Researcher: The target is the tRNA threonylcarbamoyladenosine biosynthesis protein TsaE: MLHLRASSLADTHAIAAALAALSRAGDLIVLAGEMGAGKTAFAKGFGAALGVTEPITSPTFTLVHSYQAGKLTLHHADIYRLSTHNEVADLALAELLEYDGIVLIEWGDVVAGSLGDHLLVQLDAVDDDEEARVVTLSGVGPGWAARWQRVEVATGSFAC

The starting minibinder is: SNVPYVIRFFMLIVEFLDDPSAKDKVRREWEEEAREVRSPKVLESAARNPALMAEKHPEHREFFLRLARIAQRALAERQ

Predicted structure:
């Protein structure tokens, strides 16, 4: 588990870019945090670092947006609506894990125990500092455990 | 990409569970999605998952099996 501080939007984008550079097809990235905590800002920085040129927007109404990032596909999903029926959310997550590309899920932390390998990115606002965020990183499963030293090095300038 | 189609089928299942009186609307939209999907893998998912839901929700078993059969027919047409 790593605790990072982003002092600005630019820092959030830099953390996202560092994680994107270490991400691979088949990876699942879970974004957790309250509404307004910076999940879509993280997604924009993450996608930009992969080479997405289309505007990245919150998938809340459409549940999934897919973006071309060179030879990769980025799937940006909000599965929170599925989580009111745990059996449906479990099935949906199992299917998402079978797809190539990088899957970036908002609100997946509600069902994170059923996900298998994933990177959890927790975003928290900082009281009295509108621009700052605490970013907590957790690698779940052997895929991210094997990369964890690289994650530490790539994000080390933000360590708190 | 096939991920949006898979998620749309799950959205229809949730819509039905939230409001079972909408079953005809959900069935029609399910048929439309199944006609648009070209991927056998996605159609296999669309057949498999309602069948599992039928077991988890025996009160809706016939409806979920109907959704599964719609996807099975669409899959057969791809082959």
């Amino acid at each position: 588990m790593l605790h990072l501080r982003a002092s600005s939007l630019a820092d959030t984008h830099a953390i996202a870019a560092a994680l994107a550079a270490l991400s691979r097809a088949g990876d699942l990235i879970v974004l957790a945090g309250e509404m307004g905590a910076g999940k879509t800002a993280f997604a924009k920085g993450f996608g930009a670092a992969l080479g997405v040129t289309e505007p990245i927007t919150s998938p809340t109404f459409t549940l999934v947006h897919s973006y071309q990032a060179g030879k990769l596909t980025l799937h940006h999903a909000d599965i929170y609506r599925l989580s009111t029926h745990n059996e449906v959310a479990d099935l949906a997550l199992a299917e998402l894990l079978e797809y190539d590309g990088i899957v970036l899920i908002e609100w997946g932390d509600v069902v994170a125990g059923s996900l298998g390998d994933h990177l959890l990115v927790q975003l928290d606002a900082v009281d009295d500092d509108e621009e700052a965020r605490v970013v907590t990183l957790s690698g779940v499963g052997p895929g991210w455990a094997a990369r964890w030293q690289r994650v530490e090095v790539a994000t080390g300038s933000f360590a708190c | 990409s096939n991920v949006p189609y898979v998620i749309r089928f799950f959205m229809l299942i949730v819509e039905f569970l939230d409001d079972p009186s909408a079953k005809d609307k959900v069935r029609r939209e399910w048929e439309e999605e199944a006609r648009e999907v070209r991927s056998p893998k996605v159609l296999e998912s669309a057949a498999r998952n309602p069948a599992l839901m039928a077991e988890k929700h025996p009160e809706h078993r016939e409806f979920f099996l109907r959704l599964a059969r719609i996807a099975q027919r669409a899959l057969a047409e791809r082959q």

Where do they meet?

Modeller: Nothing here is measured in a lab: both structures and outcomes are computer predictions. Binder helices 1 and 3 cover a hydrophobic target patch formed by Leu63, Val64, Leu82, Val88, Leu91, Ala92 and Leu96. Around it lie the target's Arg81, His85, Glu87, Glu95 and Tyr99. Each variant is compared with the template, the best design so far.

Researcher: In helix 3, Leu52 grazes target Leu91, while Met53 rests against Glu87, Val88 and Leu91. What do L52H and M53R do?

Modeller: This variant is predicted to bind far worse, with no reliable placement on the target. Polar side chains probably suit that hydrophobic surface poorly, though neither change is isolated.

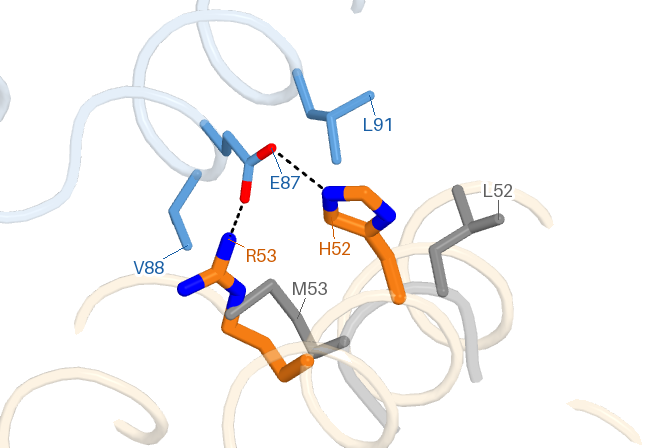
L52H and M53R near target Glu87, Val88 and Leu91, with old side chains gray, new ones orange and target residues blue. Only one of the repeated predictions is pictured each time, with dashes for its possible hydrogen bonds; a bond that most other predictions lack is treated as absent in the text.

Researcher: And P4E, where helix 1's proline touches target Val64?

Modeller: It is expected to be a stronger binder and becomes the template. Glutamate still touches Val64, so the contacts leave the gain unexplained.

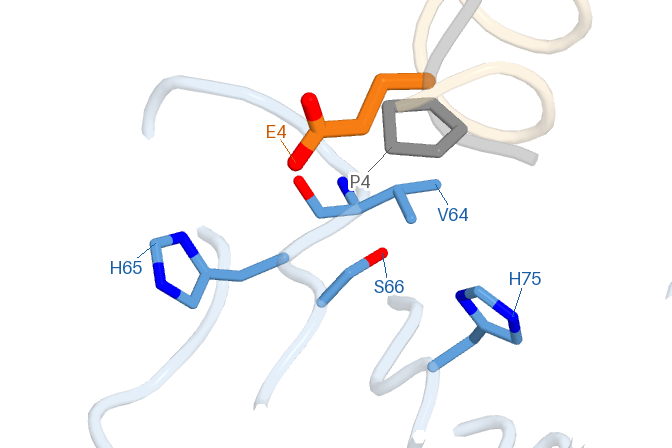
P4E beside target Val64, His65 and Ser66.

Researcher: Helix 1's Phe10 meets target Leu82, Val88, Leu91, Ala92 and Glu95. What about F10Y, with L52V beside Leu91?

Modeller: Predicted binding is about the same, so the template stays. Tyr10 hydrogen-bonds to target Glu95 and the Leu91 backbone, while Val52 only grazes Leu91. Binder Arg48 loses its salt bridge to Glu95, perhaps offsetting the new bonds.

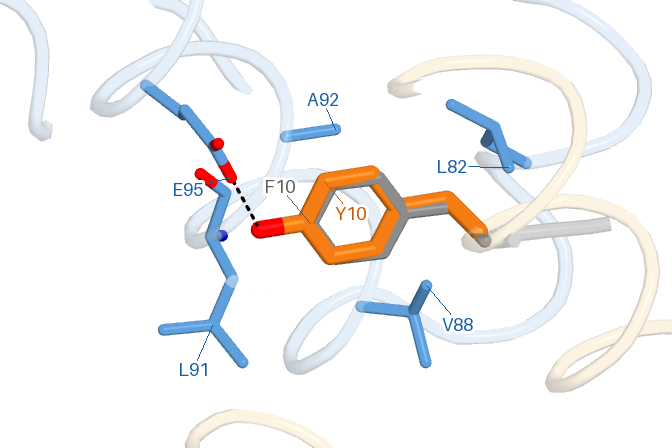
F10Y among target Val88, Leu91, Ala92 and Glu95.

Researcher: In helix 1, Asn2 touches target Tyr99, and Ile7 touches Leu63, Val64 and Leu96. How do N2D and I7M fare?

Modeller: The pair is predicted to bind better, and both carry forward. Asp2 stays against Tyr99, while Met7 keeps isoleucine's partners and adds target Ala92. Flexible methionine may fit the patch more fully, but contacts also shift elsewhere, and neither change earns sole credit.

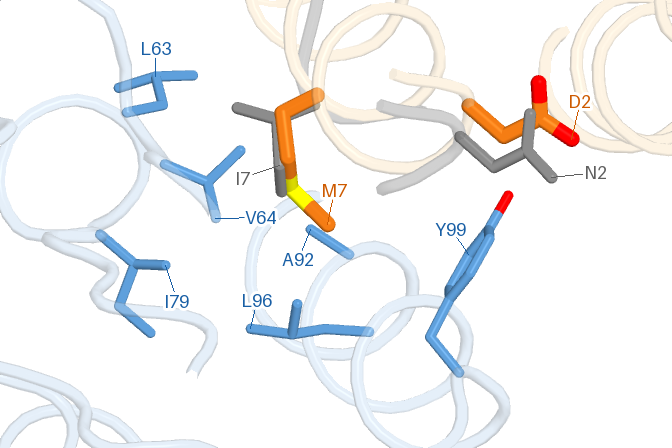
N2D and I7M with target Leu63, Val64, Ala92, Leu96 and Tyr99.

Researcher: What about F10D with L17S? Phe10 covers the patch's middle, and Leu17, farther along helix 1, leans on target His85.

Modeller: A far weaker binder is expected, with no dependable bound arrangement. Burying a charge among hydrophobic residues is probably costly, and losing leucine may also hurt.

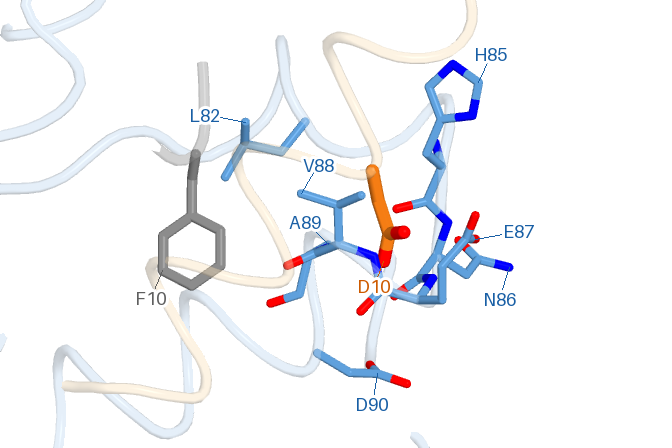
F10D overlaid on the template's pose, near target Leu82, His85 and Val88.

Researcher: Helix 1's Asp18 hydrogen-bonds to target His85, and helix 3's Asn49 to Glu95. What follows from D18S and N49Q?

Modeller: Predicted binding hardly moves, and neither is kept. Ser18 only brushes target Thr84 and His85, and Gln49 has no consistent partner. Both original hydrogen bonds therefore seem dispensable.

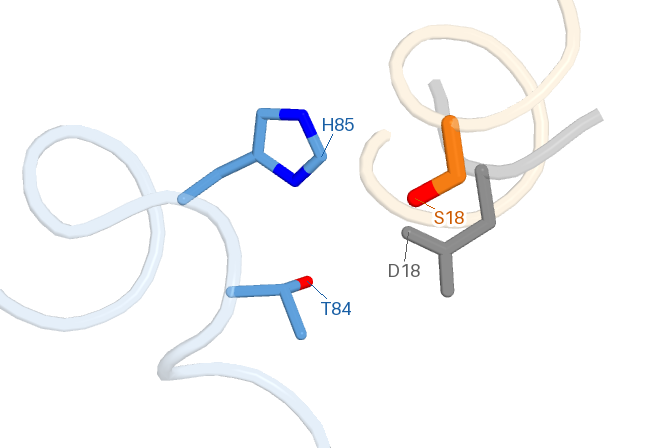
D18S beside target Thr84 and His85.

Researcher: And F10V alone, replacing the ring against target Val88, Leu91, Ala92 and Glu95?

Modeller: It is predicted to bind far worse, and its placement is uncertain. Valine is hydrophobic but small. Since tyrosine is tolerated, this position probably needs a large ring's coverage.

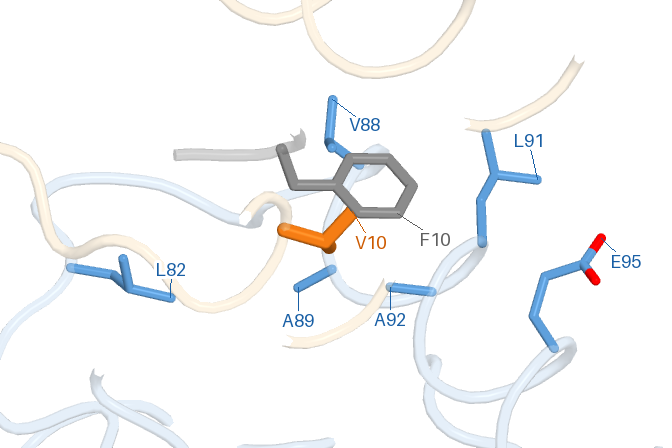
F10V among target Val88, Leu91, Ala92 and Glu95.

Researcher: Helix 3's Arg48 forms a salt bridge with target Glu95. What does R48Y do?

Modeller: The variant is expected to be a much weaker binder, lacking a trustworthy pose. Losing the positive charge may matter. However, the F10Y variant loses this bridge without a net penalty, so tyrosine may also fit badly here.

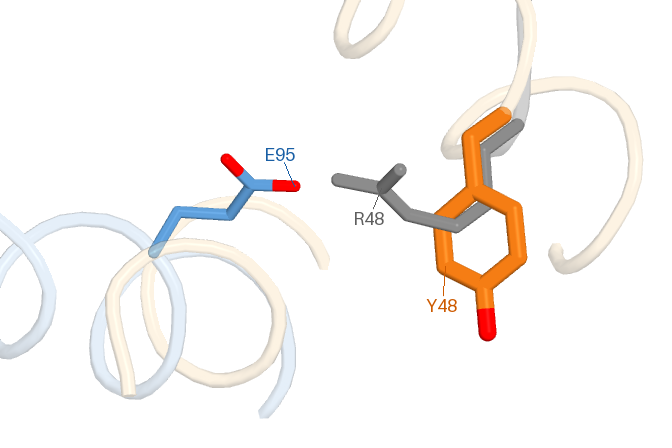
R48Y overlaid on the template's pose, beside target Glu95.

Researcher: Binder Leu52 now rests against target Leu91. How about L52R?

Modeller: It is predicted to bind about equally well, leaving the template unchanged. Arg52 still touches Leu91, plausibly through its hydrocarbon stem, with the charge facing solvent.

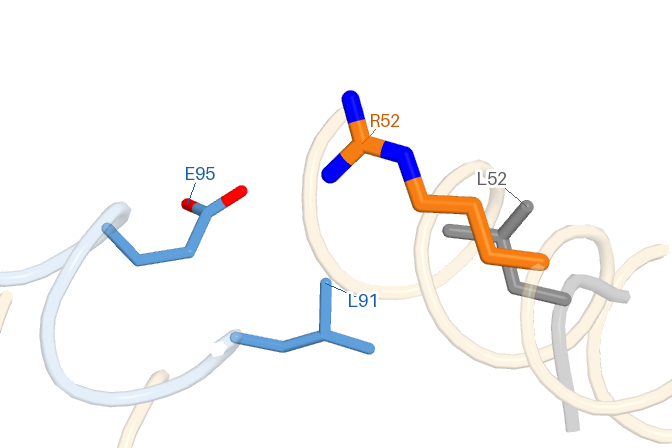
L52R near target Leu91 and Glu95.

Researcher: In helix 1, Ile13 skims target Val88, and Val14 contacts Leu82 and Val88. What of I13V with V14M?

Modeller: No real difference in binding is predicted, so neither carries forward. Val13 remains marginal. Met14 adds target His85 while binder Phe10 loses Val88, possibly an even trade.

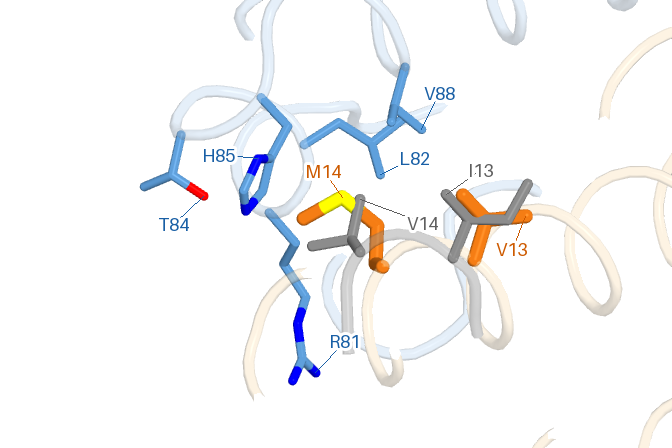
I13V and V14M near target Leu82, His85 and Val88.

Researcher: And D2W with M7V? Asp2 touches target Tyr99, and Met7 spans Leu63, Val64, Ala92 and Leu96.

Modeller: That variant is predicted to bind far worse. Trp2 retains Tyr99, but Val7 reaches neither Ala92 nor Leu96, and neighbouring binder contacts shift. Valine probably underfills the patch, although tryptophan could share the blame.

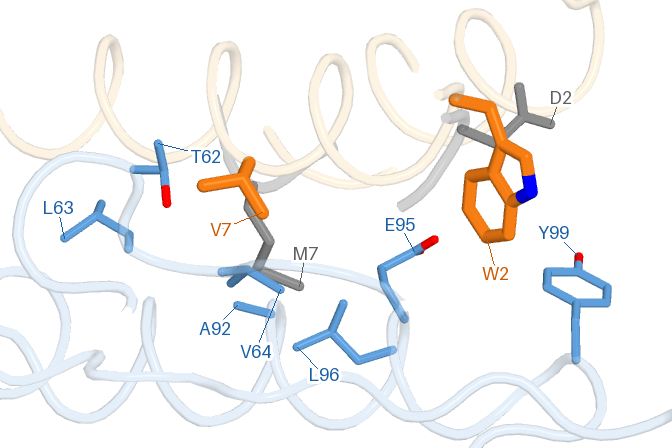
D2W and M7V with target Leu63, Val64, Ala92, Leu96 and Tyr99.

Researcher: What about D2E and V14Y, where aspartate meets target Tyr99 and valine meets Leu82 and Val88?

Modeller: A stronger binder is expected, and this becomes the template. Glu2 keeps Tyr99. Tyr14 lies against target Arg81, Leu82 and His85 and hydrogen-bonds to the Arg81 backbone, while binder Asp18 loses its His85 bond. A ring with a polar tip plausibly suits this rim, though Glu2 may contribute.

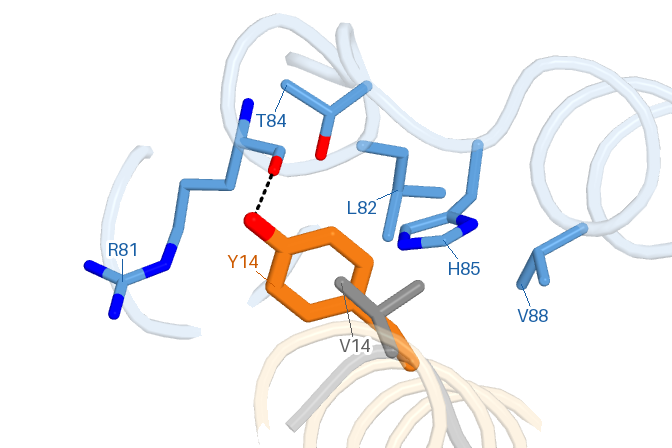
V14Y beside target Arg81, Leu82 and His85.

Researcher: With Phe10 on the central patch and Tyr14 on that rim, what do F10Y and Y14Q give?

Modeller: Together they are predicted to bind worse. Tyr10 again bonds to target Glu95 and the Leu91 backbone, while Gln14 keeps Leu82 and His85 but loses Arg81. Given the earlier tolerance of F10Y, Y14Q is the likelier cause.

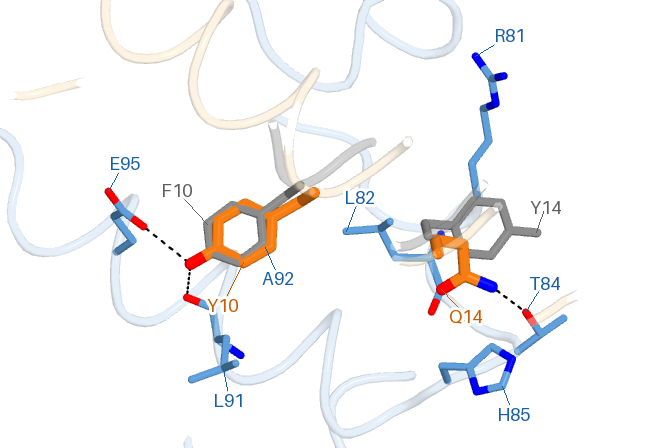
F10Y and Y14Q with target Arg81, His85, Leu91 and Glu95.

Researcher: And L17S by itself, replacing the leucine against target His85?

Modeller: This is expected to be a far weaker binder, with no convincing docked position. Leucine may shield the interface's edge or support helix 1, which small, polar serine would do poorly.

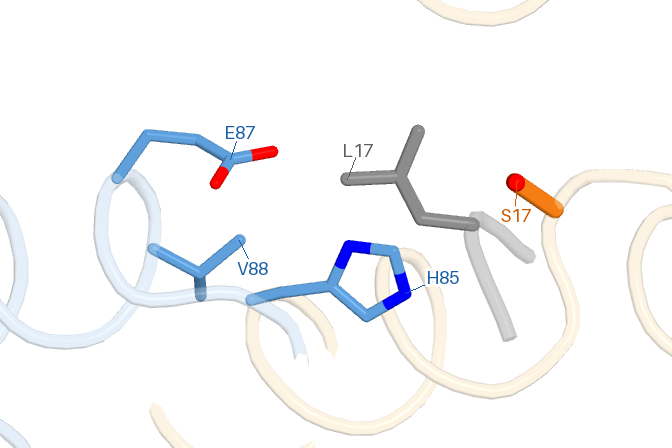
L17S overlaid on the template's pose, near target His85, Glu87 and Val88.

Researcher: How does L52F affect things, at the contact with target Leu91?

Modeller: Predicted binding is essentially unchanged, and the template stands. Phe52 also touches Leu91, suggesting a peripheral position where extra bulk adds little.

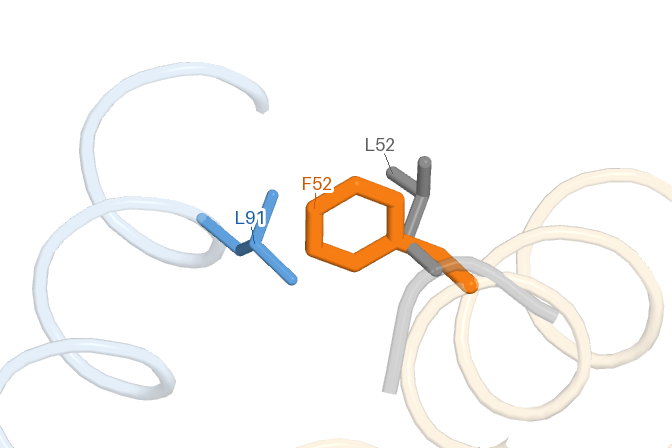
L52F beside target Leu91.

Researcher: What about Y14Q with D18E? Tyr14 contacts target Arg81, Leu82 and His85, while Asp18 now just brushes Thr84 and His85.

Modeller: The prediction is a weaker binder. Gln14 keeps the Arg81 backbone bond and Glu18 bonds to Thr84, but packing against Arg81 disappears. Both Y14Q variants suggest that the ring's surface matters beyond hydrogen bonding, although neither isolates it.

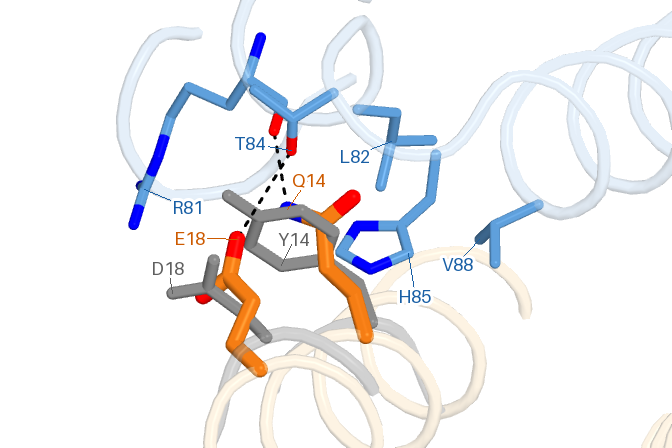
Y14Q and D18E near target Arg81, Leu82, Thr84 and His85.

Researcher: In this template, Glu4 hydrogen-bonds to the target's Ser66 backbone, and Met53 touches Glu87, Val88 and Leu91. What do E4R and M53L do?

Modeller: The variant is predicted to bind worse. Arg4 loses that bond and merely skims target Val64, while Leu53 misses Val88. Either the lost bond or leucine's shorter reach could be responsible.

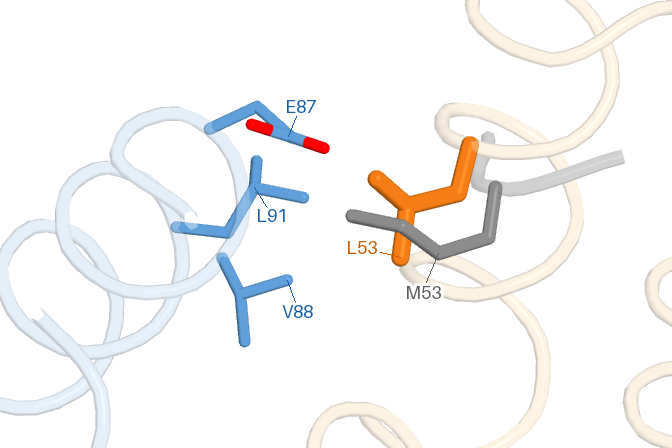
M53L beside target Glu87, Val88 and Leu91.

Researcher: And V3P with H57F? Helix 1's Val3 touches target Tyr99, and His57, in a binder loop, hydrogen-bonds to target Glu87.

Modeller: It is expected to be a weaker binder. Both positions keep their partners, but Phe57 cannot make the hydrogen bond. That loss may explain it, or proline may disturb the helix's start.

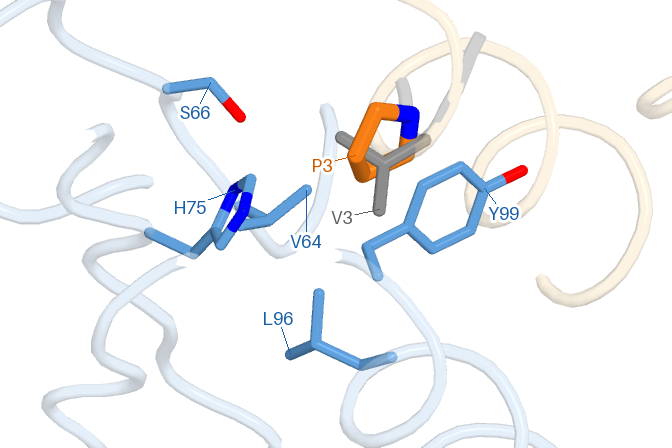
V3P near target Val64, His75, Leu96 and Tyr99.

Researcher: Which design comes out best overall?

Modeller: The one carrying N2E, P4E, I7M and V14Y, which is predicted to bind far better than the start, with a confidently modelled interface: SEVEYVMRFFMLIYEFLDDPSAKDKVRREWEEEAREVRSPKVLESAARNPALMAEKHPEHREFFLRLARIAQRALAERQ

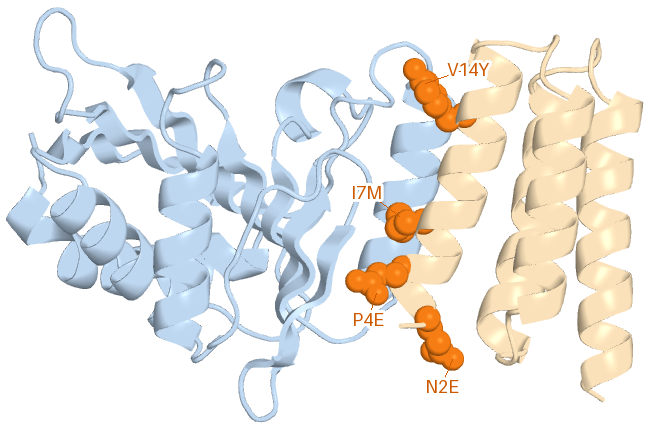
The final complex, with the target pale blue, the binder pale orange and side chains differing from the start as orange spheres.

Researcher: So what does this target want from a binder?

Modeller: The predictions favor a well-filled hydrophobic face on helix 1: a long, flexible side chain at 7, an aromatic ring at 10, tyrosine at 14 reaching target Arg81, and leucine at 17 against His85. On helix 3, they favor Arg48 opposite target Glu95 and Met53 over Val88 and Leu91. At the edges, they prefer binder Glu4 near target Ser66 and possibly a hydrogen-bonding residue at 57 facing Glu87.

Single changes support binder positions 4, 10, 17 and 48, while the other preferences rest on paired changes. Positions 13, 18, 49 and 52 appear more forgiving. The predictions argue against shrinking 7, 10 or 17, putting charge at 10 or 53, or replacing Arg48 with tyrosine, and added hydrogen bonds do not seem to make up for lost packing.